The target was aldose 1-epimerase from Bacteroidota.

Target sequence: MYQHQISPFGKWEKHTLSSPDGKNRLELVPGHGACVLDLVFEGISILDGYQTPQEMDSNRWSKNVVLFPFPNRLEDGTYEWDGQSYQFPINDPATNNALHGFGAKEPMRITQVELSPEGATIGCEYQNAGDNPAYPFPFTFNIQFSIDQRNQLTVLMAFQNDGEQDIPVGFGWHPYFNLGEKVDQLELQFPPCELVAIDQRMLPNGKRYDYDQFAELKTLGGTTLDNCFALRDDRVEASVYVHGEKGKMRYWQETGDNKYNFLQVFTPPYRTAIALEPMTCNVNAFNNGDGLIRLGSLESVDARFGVRFTLP

Starting minibinder: KITREELEAMSLDELQQAWYFNIFVAKGDLSPDDDRDFKLKNYVFVFEESQREGLIEAAMRFQQ

Predicted starting complex, target first:
């Protein structure tokens, strides 16, 4: 029987879902944006997460956090919606942009814990009353994590408009995967797609390029990625394969209407992790409309992504 | 601090690397003392020579 344990993590509670032998585990902090601290399969940690409450509180690198009501950058932190102008705080000062919305630090309530011999599920919920002047729209965000004995993590995100007016919506996640010593030695494969070109402020410049450099599995080498990719496969899902010293990972995200049609791939400068970020919309979507969800009163959208890990 | 003259002498790849590193320093994800020896590859920031002055100006601004 899978188990659920709660332990201190600074001023927060760490929630652990684990197999009976402890070899499959998920650790998260619902009270701090449902930040995921660790993901362990076969006794092997495959996530680069915060080790201390102080690191988590700093939000340095945005490790394994939710991204809502928009992923990535919003130009000058400003957007217009139905004739009104709004301003998010600037938290990316070099580029003068707002980055990753505000959901990553918000306290969430546990709404579900289901345990079985084969796996565990935890659900977290954040309700917003529409009292944020940057985003004065009432909404409910739900995130559900499921792990199982087949070394799979599935994450379901859902966003519901609780107000009476249409609202702009985007969301994603920012997982960092650690499958070996340095990413230079990892093998990477993801399907042909379009690279979204950017300017000196890391904002889309209106151009896209065909991109197939990792269409077949090959070593990353010295390659540095920090790019948004528009996925061409809109049938059901897109997959990314990462092979490293620790083992092999298949990452997948749903594609299609109001799903994760964008993927950010990021190799941070410390080069011991790779971020694979499902995003429902492009960078700056509140201004350029690209992939932006217009969500009507009491409507809800959802999207799934996940990973499966196998030993070398 | 890097002077404007030094930035003007850099290759486009070196300018992109300086610009990119400074974005993370400004955000607090890196320290100014962290290793700057990462090499950028094509397709991270596909900049052309016509954008060199913009990169120089950005790199100068971030040092203030």
């Amino acid at each position: 029987m899978y188990q659920h344990q709660i332990s201190p993590f600074g001023k927060w509670e760490k929630h652990t879902l684990s197999s009976p032998d402890g070899k499959n585990r998920l650790e998260l902090v619902p009270g701090h944006g449902a930040c995921v601290l660790d993901l362990v399969f076969e006794g092997i940690s495959i996530l680069d997460g915060y080790q201390t409450p102080q690191e988590m509180d700093s939000n340095r690198w945005s490790k394994n956090v939710v991204l809502f009501p928009f992923p990535n950058r919003l130009e000058d932190g400003t957007y217009e919606w139905d004739g009104q102008s709004y301003q998010f705080p600037i938290n990316d000062p070099a580029t003068n942009n707002a980055l990753h919305g505000f959901g990553a630090k918000e306290p969430m309530r546990i709404t579900q814990v289901e345990l079985s011999p084969e796996g565990a599920t935890i659900g977290c919920e954040y309700q917003n009353a529409g009292d944020n002047p940057a985003y004065p729209f009432p909404f409910t965000f739900n995130i559900q994590f499921s792990i199982d004995q087949r070394n799979q993590l599935t994450v379901l995100m859902a966003f519901q408009n609780d107000g009476e007016q249409d609202i702009p919506v985007g969301f994603g996640w920012h997982p960092y995967f650690n499958l070996g010593e340095k990413v230079d030695q990892l093998e990477l494969q993801f399907p042909p797609c379009e690279l979204v070109a950017i300017d000196q402020r890391m904002l889309p410049n209106g151009k896209r390029y065909d991109y197939d450099q990792f269409a077949e599995l090959k070593t990353l080498g010295g390659t540095t990625l920090d790019n948004c990719f528009a996925l061409r496969d809109d049938r059901v899902e897109a997959s990314v394969y990462v092979h490293g010293e620790k083992g092999k990972m298949r990452y997948w995200q749903e594609t299609g209407d109001n799903k994760y049609n964008f993927l950010q791939v990021f190799t941070p400068p410390y080069r011991t992790a790779i971020a694979l970020e499902p995003m429902t919309c492009n960078v700056n979507a509140f201004n350029n409309g690209d992939g932006l969800i217009r969500l009507g009163s009491l409507e809800s959208v959802d999207a799934r992504f996940g990973v499966r890990f196998t030993l070398p | 601090k890097i002077t404007r003259e030094e930035l003007e002498a850099m290759s486009l790849d070196e300018l992109q690397q300086a610009w990119y590193f400074n974005i993370f320093v400004a955000k607090g994800d890196l320290s100014p003392d962290d290793d700057r020896d990462f090499k950028l590859k094509n397709y991270v920031f596909v900049f052309e020579e016509s954008q060199r002055e913009g990169l120089i100006e950005a790199a100068m601004r971030f040092q203030q």

All structures and binding effects described here were predicted by computation, and none was measured.

The first candidate was F24W+G54I. In the binder's second helix, F24 rested against the target's W61, F266 and P269, while G54, in the third helix, grazed target Q200. Predicted binding was essentially unchanged, so the starting design remained the running best. W24 kept W61 and F266 but lost P269, and I54 settled against Q200. The added bulk seemed to bring no net benefit.

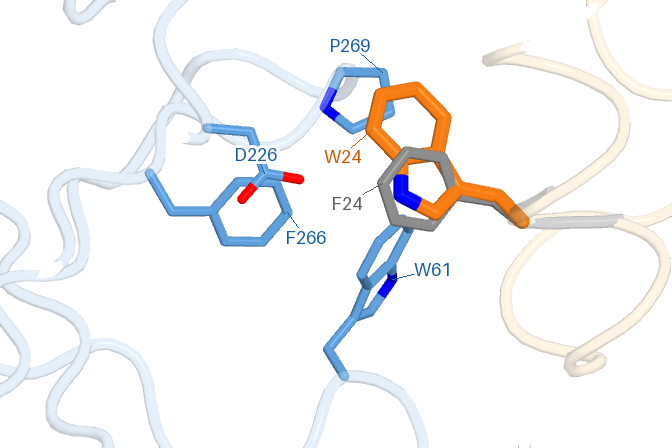
F24W beside target W61, D226, F266 and P269, with the old side chain in gray, the new one in orange and target residues in blue. Here and below, any dashes link polar atoms that lie close in one sampled model; the text follows the consensus of the predictions, so the two can differ.

Next came K27F+F45R. K27, in the second helix, touched target D92 and sat near the like charge of R73; the loop residue F45 lay against target I198, M202 and D226. This candidate was predicted to bind far more weakly and could not be placed reliably on the target. Putting a charge against greasy I198 and M202 may have been costly, though K27F could also have contributed.

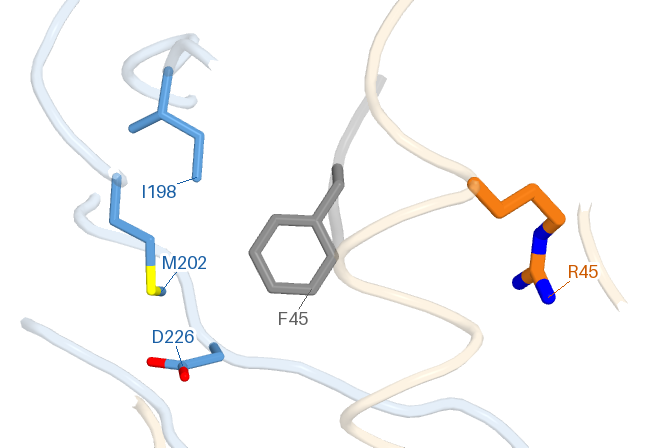
F45R overlaid on the earlier pose, with target I198, M202 and D226.

Y20N+L30N replaced a second-helix tyrosine that hydrogen-bonded to target D226 and a loop leucine that leaned on target W61. The pair was computed to be strongly unfavorable, and no dependable binding arrangement emerged. Asparagine was probably too short to stand in for the tyrosine, too polar to stand in for the leucine, or both.

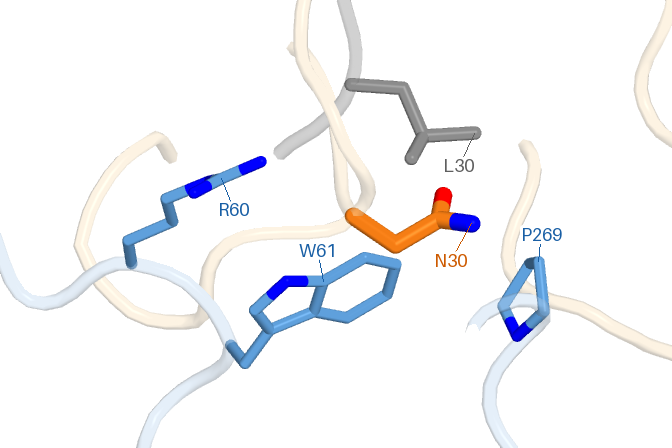
L30N overlaid on the earlier pose, with target R60, W61 and P269.

L55Q altered a third-helix residue lying against target Q200. Predicted binding stayed about level, and the leucine was retained. Glutamine still met Q200, although binder F47 lost touch with target D199. This contact appeared to tolerate a polar side chain.

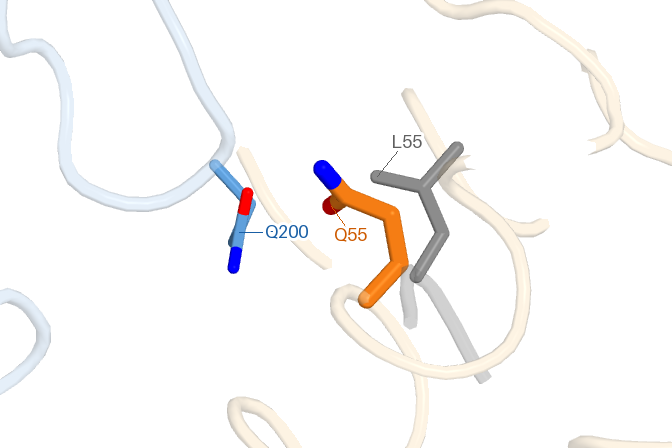
L55Q beside target Q200.

W19A+F45Y changed two aromatic residues. W19, in the second helix, hydrogen-bonded to the backbone of target Q200 and covered Q200 and M202, while F45 sat on target I198, M202 and D226. Predicted binding was much weaker, and the binder's position became uncertain. Alanine removed both a large ring and its hydrogen-bond donor, a plausible cause, but the new hydroxyl at 45 could not be ruled out.

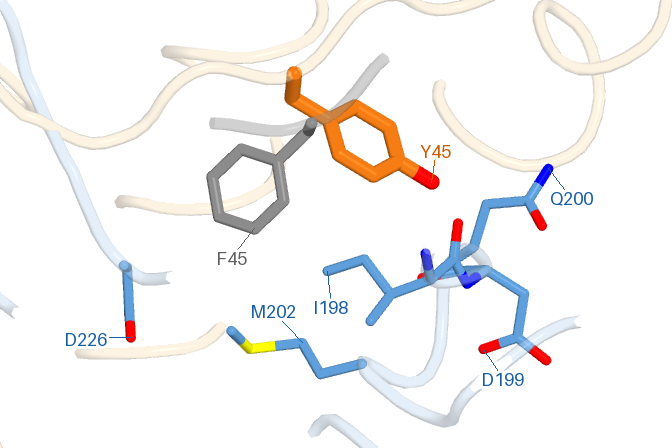
F45Y overlaid on the earlier pose, with target I198, D199, Q200, M202 and D226.

L30I reshaped the loop side chain next to target W61. It was computed to be roughly neutral and was not carried forward. Isoleucine preserved that contact, as might be expected of a similarly sized hydrophobic residue, while binder I23 slipped off target A94.

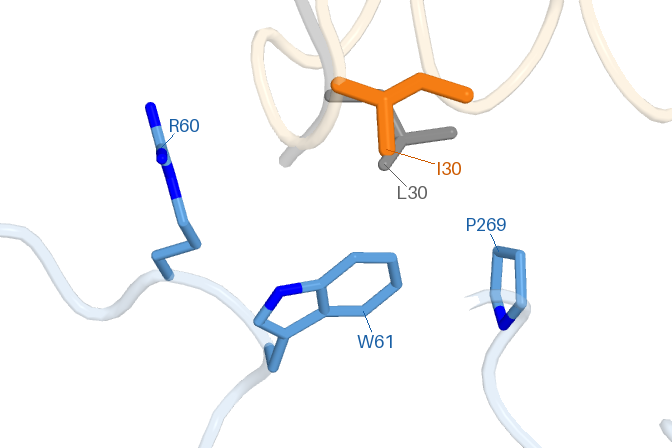
L30I with target R60, W61 and P269.

W19D changed only the tryptophan that engaged target Q200 and M202. The result was expected to be a far weaker binder, with no trustworthy placement on the target. Aspartate's side chain could neither donate the hydrogen bond nor supply a broad nonpolar face. Alanine shared both shortcomings, suggesting that the tryptophan served as an anchor.

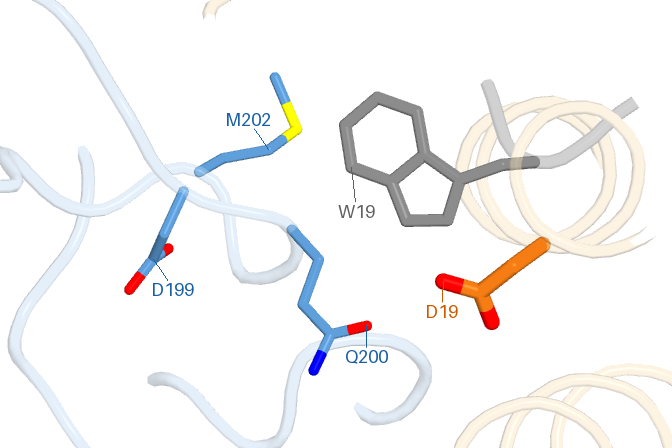
W19D with target D199, Q200 and M202.

Y43P put proline at a loop position where tyrosine had made no lasting contact with the target. The candidate was predicted to bind far more tightly and became the running best. P43 itself only brushed target T224, but its binder neighbors K41, N42 and V44 all gained hydrogen bonds from their backbones to T224. Proline restricts backbone rotation, and it probably held the loop in a shape suited to pairing with this target segment.

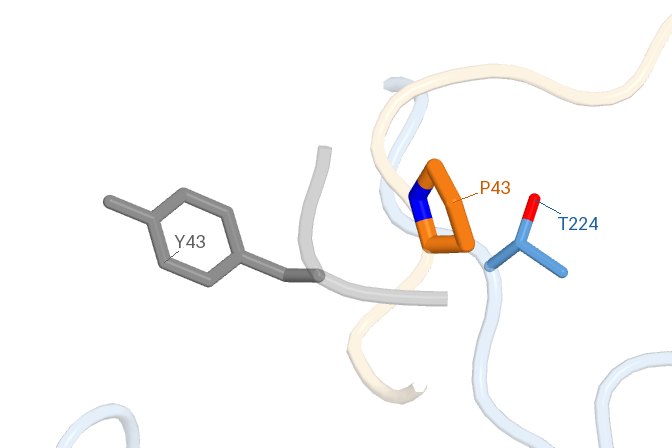
Y43P near target T224, with the old binder overlaid on the new pose.

On that background, F38R+L55A replaced a loop phenylalanine resting on target P269 and a leucine that now only skimmed target Q200. Predicted binding was weaker, and the pair was dropped. R38 found no stable partner, A55 remained at the fringe of Q200, and binder I23 lost target M202. Binder E48 and Q51 picked up target K207 and D199, respectively. The lost nonpolar contacts may have outweighed those gains, though the two changes could not be separated.

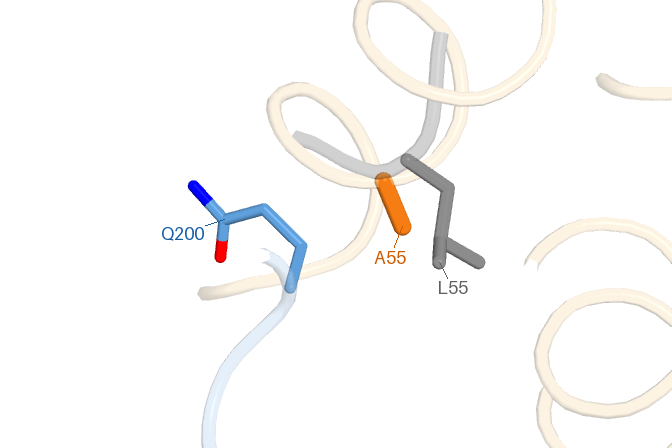
L55A beside target Q200.

A26V+R61L involved two helices. A26, in the second, touched target A94; R61, in the third, touched target A94 and N96 near the positive charge of R201. Together the changes were computed to be unfavorable. V26 reached target P93 as well as A94, and binder I23 regained A94, but L61 made no sustained contact. Losing the arginine's reach perhaps cost more than relieving the charge repulsion saved, or valine may have suited the helix less well.

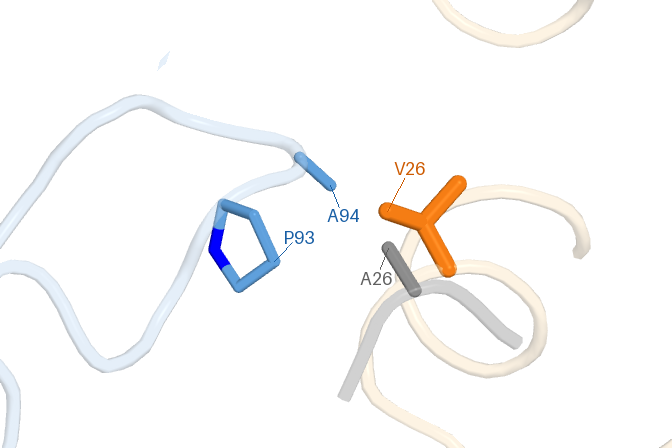
A26V with target P93 and A94.

N42Y changed a loop residue whose backbone was hydrogen-bonded to that of target T224. This candidate was predicted to bind much more weakly. Tyrosine leaned on target T223, the backbone-to-backbone bonds from binder positions 41, 42 and 44 to T224 disappeared, and binder F47 lost target I198. Accommodating the ring apparently pulled the loop out of alignment.

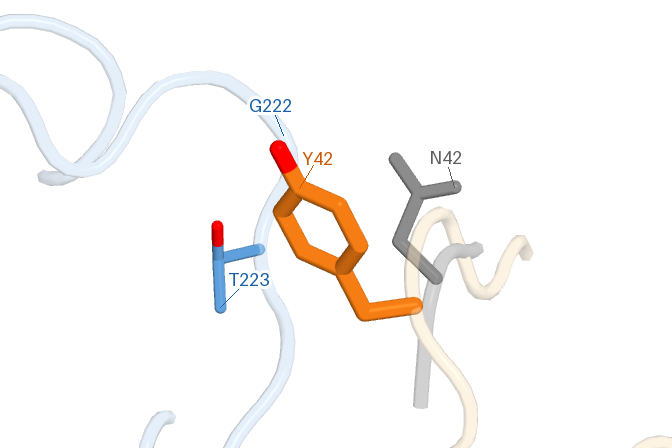
N42Y with target G222 and T223.

L40V shortened a side chain in the same loop that lay against target T224. Predicted binding was weaker, so leucine stayed. Valine gave up T224 and made only glancing contact with target P269, suggesting that it removed some packing and offered little in return.

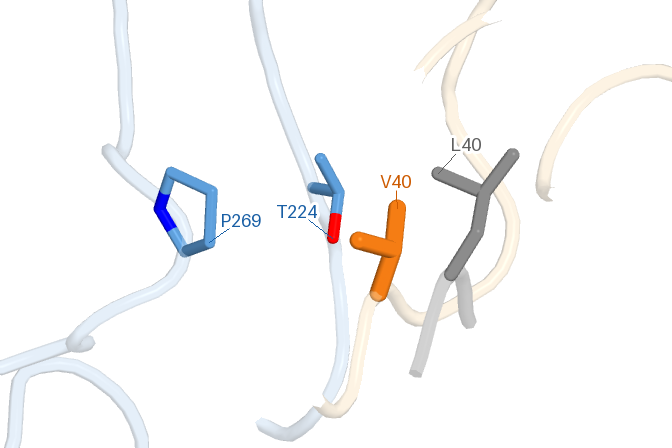
L40V with target T224 and P269.

L30I was then tried with P43 in place, again replacing the leucine against target W61. It made no appreciable difference to predicted binding and was left out. This time isoleucine sat on target P269, while binder E48 hydrogen-bonded to target Y209 and binder Q51 to the backbone of target I198. Either hydrophobic residue seemed adequate here, and the added bonds brought no evident advantage.

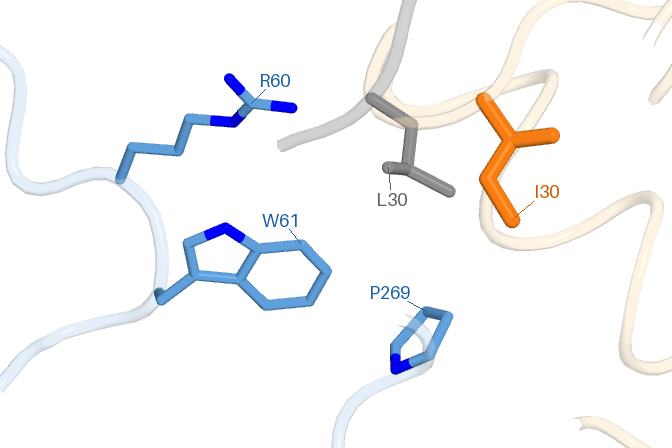
L30I among target R60, W61 and P269.

F45H swapped the loop ring that now contacted target I198, T224 and D226. The change was computed to be highly unfavorable. Histidine held no consistent contact, binder N42 and V44 lost their backbone bonds to T224, and binder F47 came away from I198. The larger, less polar phenylalanine likely braced the whole loop, a reading consistent with the earlier pairs containing arginine or tyrosine here.

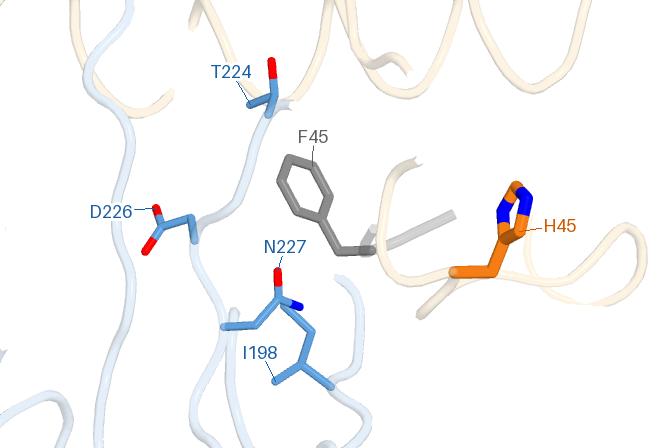
F45H with target I198, T224, D226 and N227.

L40T revisited the loop leucine resting on target T224. This candidate was expected to be a stronger binder and became the running best. Threonine only grazed T224, but binder K39 now met target P269, and binder E48 and Q51 hydrogen-bonded to target Y209 and the I198 backbone, respectively. Since similarly sized valine had gone the other way, the hydroxyl may have favored a different loop arrangement. The contacts did not settle this, as the same E48 and Q51 bonds had accompanied the neutral L30I.

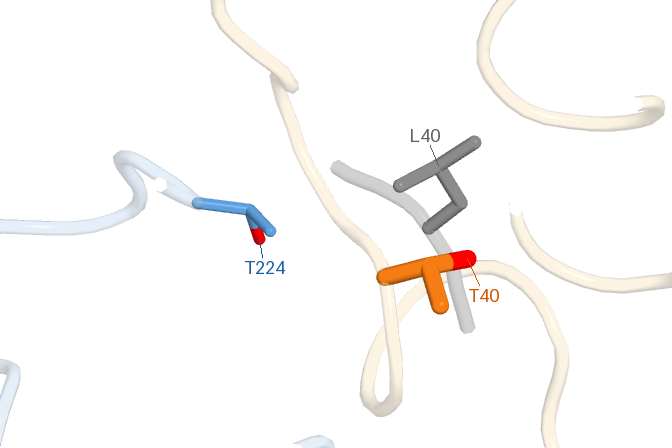
L40T beside target T224.

G28W+A58T enlarged a loop glycine lightly touching target R60 and a third-helix alanine seated against target Q200. Predicted binding was far weaker. W28 lay on target R60 and W61 and formed a backbone hydrogen bond to R60, while T58 loosened from Q200. Binder V44 gained packing against target N227, but binder D29 lost its salt bridge to R60 and its contact with W61, and binder I23 lost target M202. The tryptophan may have displaced D29, though A58T could have shared the blame.

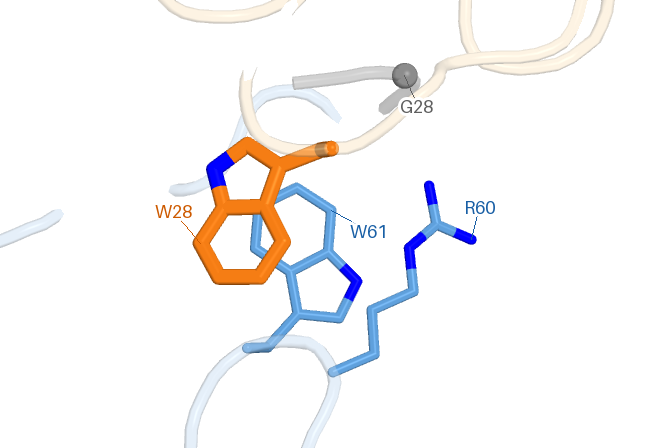
G28W with target R60 and W61.

Q16K+F38E introduced charges at a second-helix position with no persistent target contact and a loop position that now just reached target R271. The candidate was predicted to bind more tightly, and both changes were kept. K16 still had no steady partner, E38 only brushed R271, and binder V44 gained packing against target N227. Glutamate may have suited the positive charge of R271, but no salt bridge appeared between them, and neither change was tested alone.

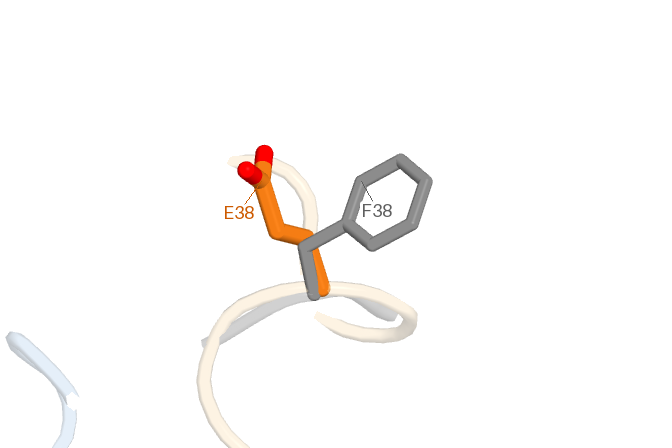
F38E, with no target residue close enough to be drawn.

The best design overall was therefore Q16K+F38E+L40T+Y43P, which had a confidently modelled interface and was predicted to bind far more tightly than the start.

Its sequence: KITREELEAMSLDELKQAWYFNIFVAKGDLSPDDDRDEKTKNPVFVFEESQREGLIEAAMRFQQ

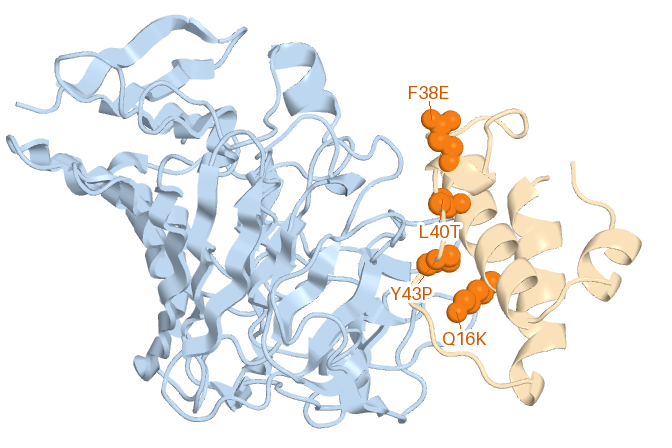
The whole final complex, with the target in pale blue, the binder in pale orange and side chains that differ from the start as orange spheres.

For this target, the predictions favored aromatic anchors combined with a well-shaped loop. The clearest anchors were binder W19, covering target Q200 and M202 and bonding to the Q200 backbone, and binder F45, a nonpolar ring against target I198 and D226. Binder residues 41 to 44 did best with proline at 43 and asparagine retained at 42, which let the loop's backbone pair with target T224. Just ahead of them, threonine at 40 ranked above leucine, and leucine above valine.

With less direct support, the predictions also favored keeping binder Y20 bonded to target D226, binder D29 paired with target R60, an aromatic residue at 24 and a hydrophobic one at 30 near target W61 and P269, and the binder's K16 and E38 together. Binder position 55 accepted leucine or glutamine. They disfavored small, polar or charged replacements for the anchors, a bulky ring at 42 and possibly at 28, and changes that gained a local contact at the expense of the loop's backbone hydrogen bonds.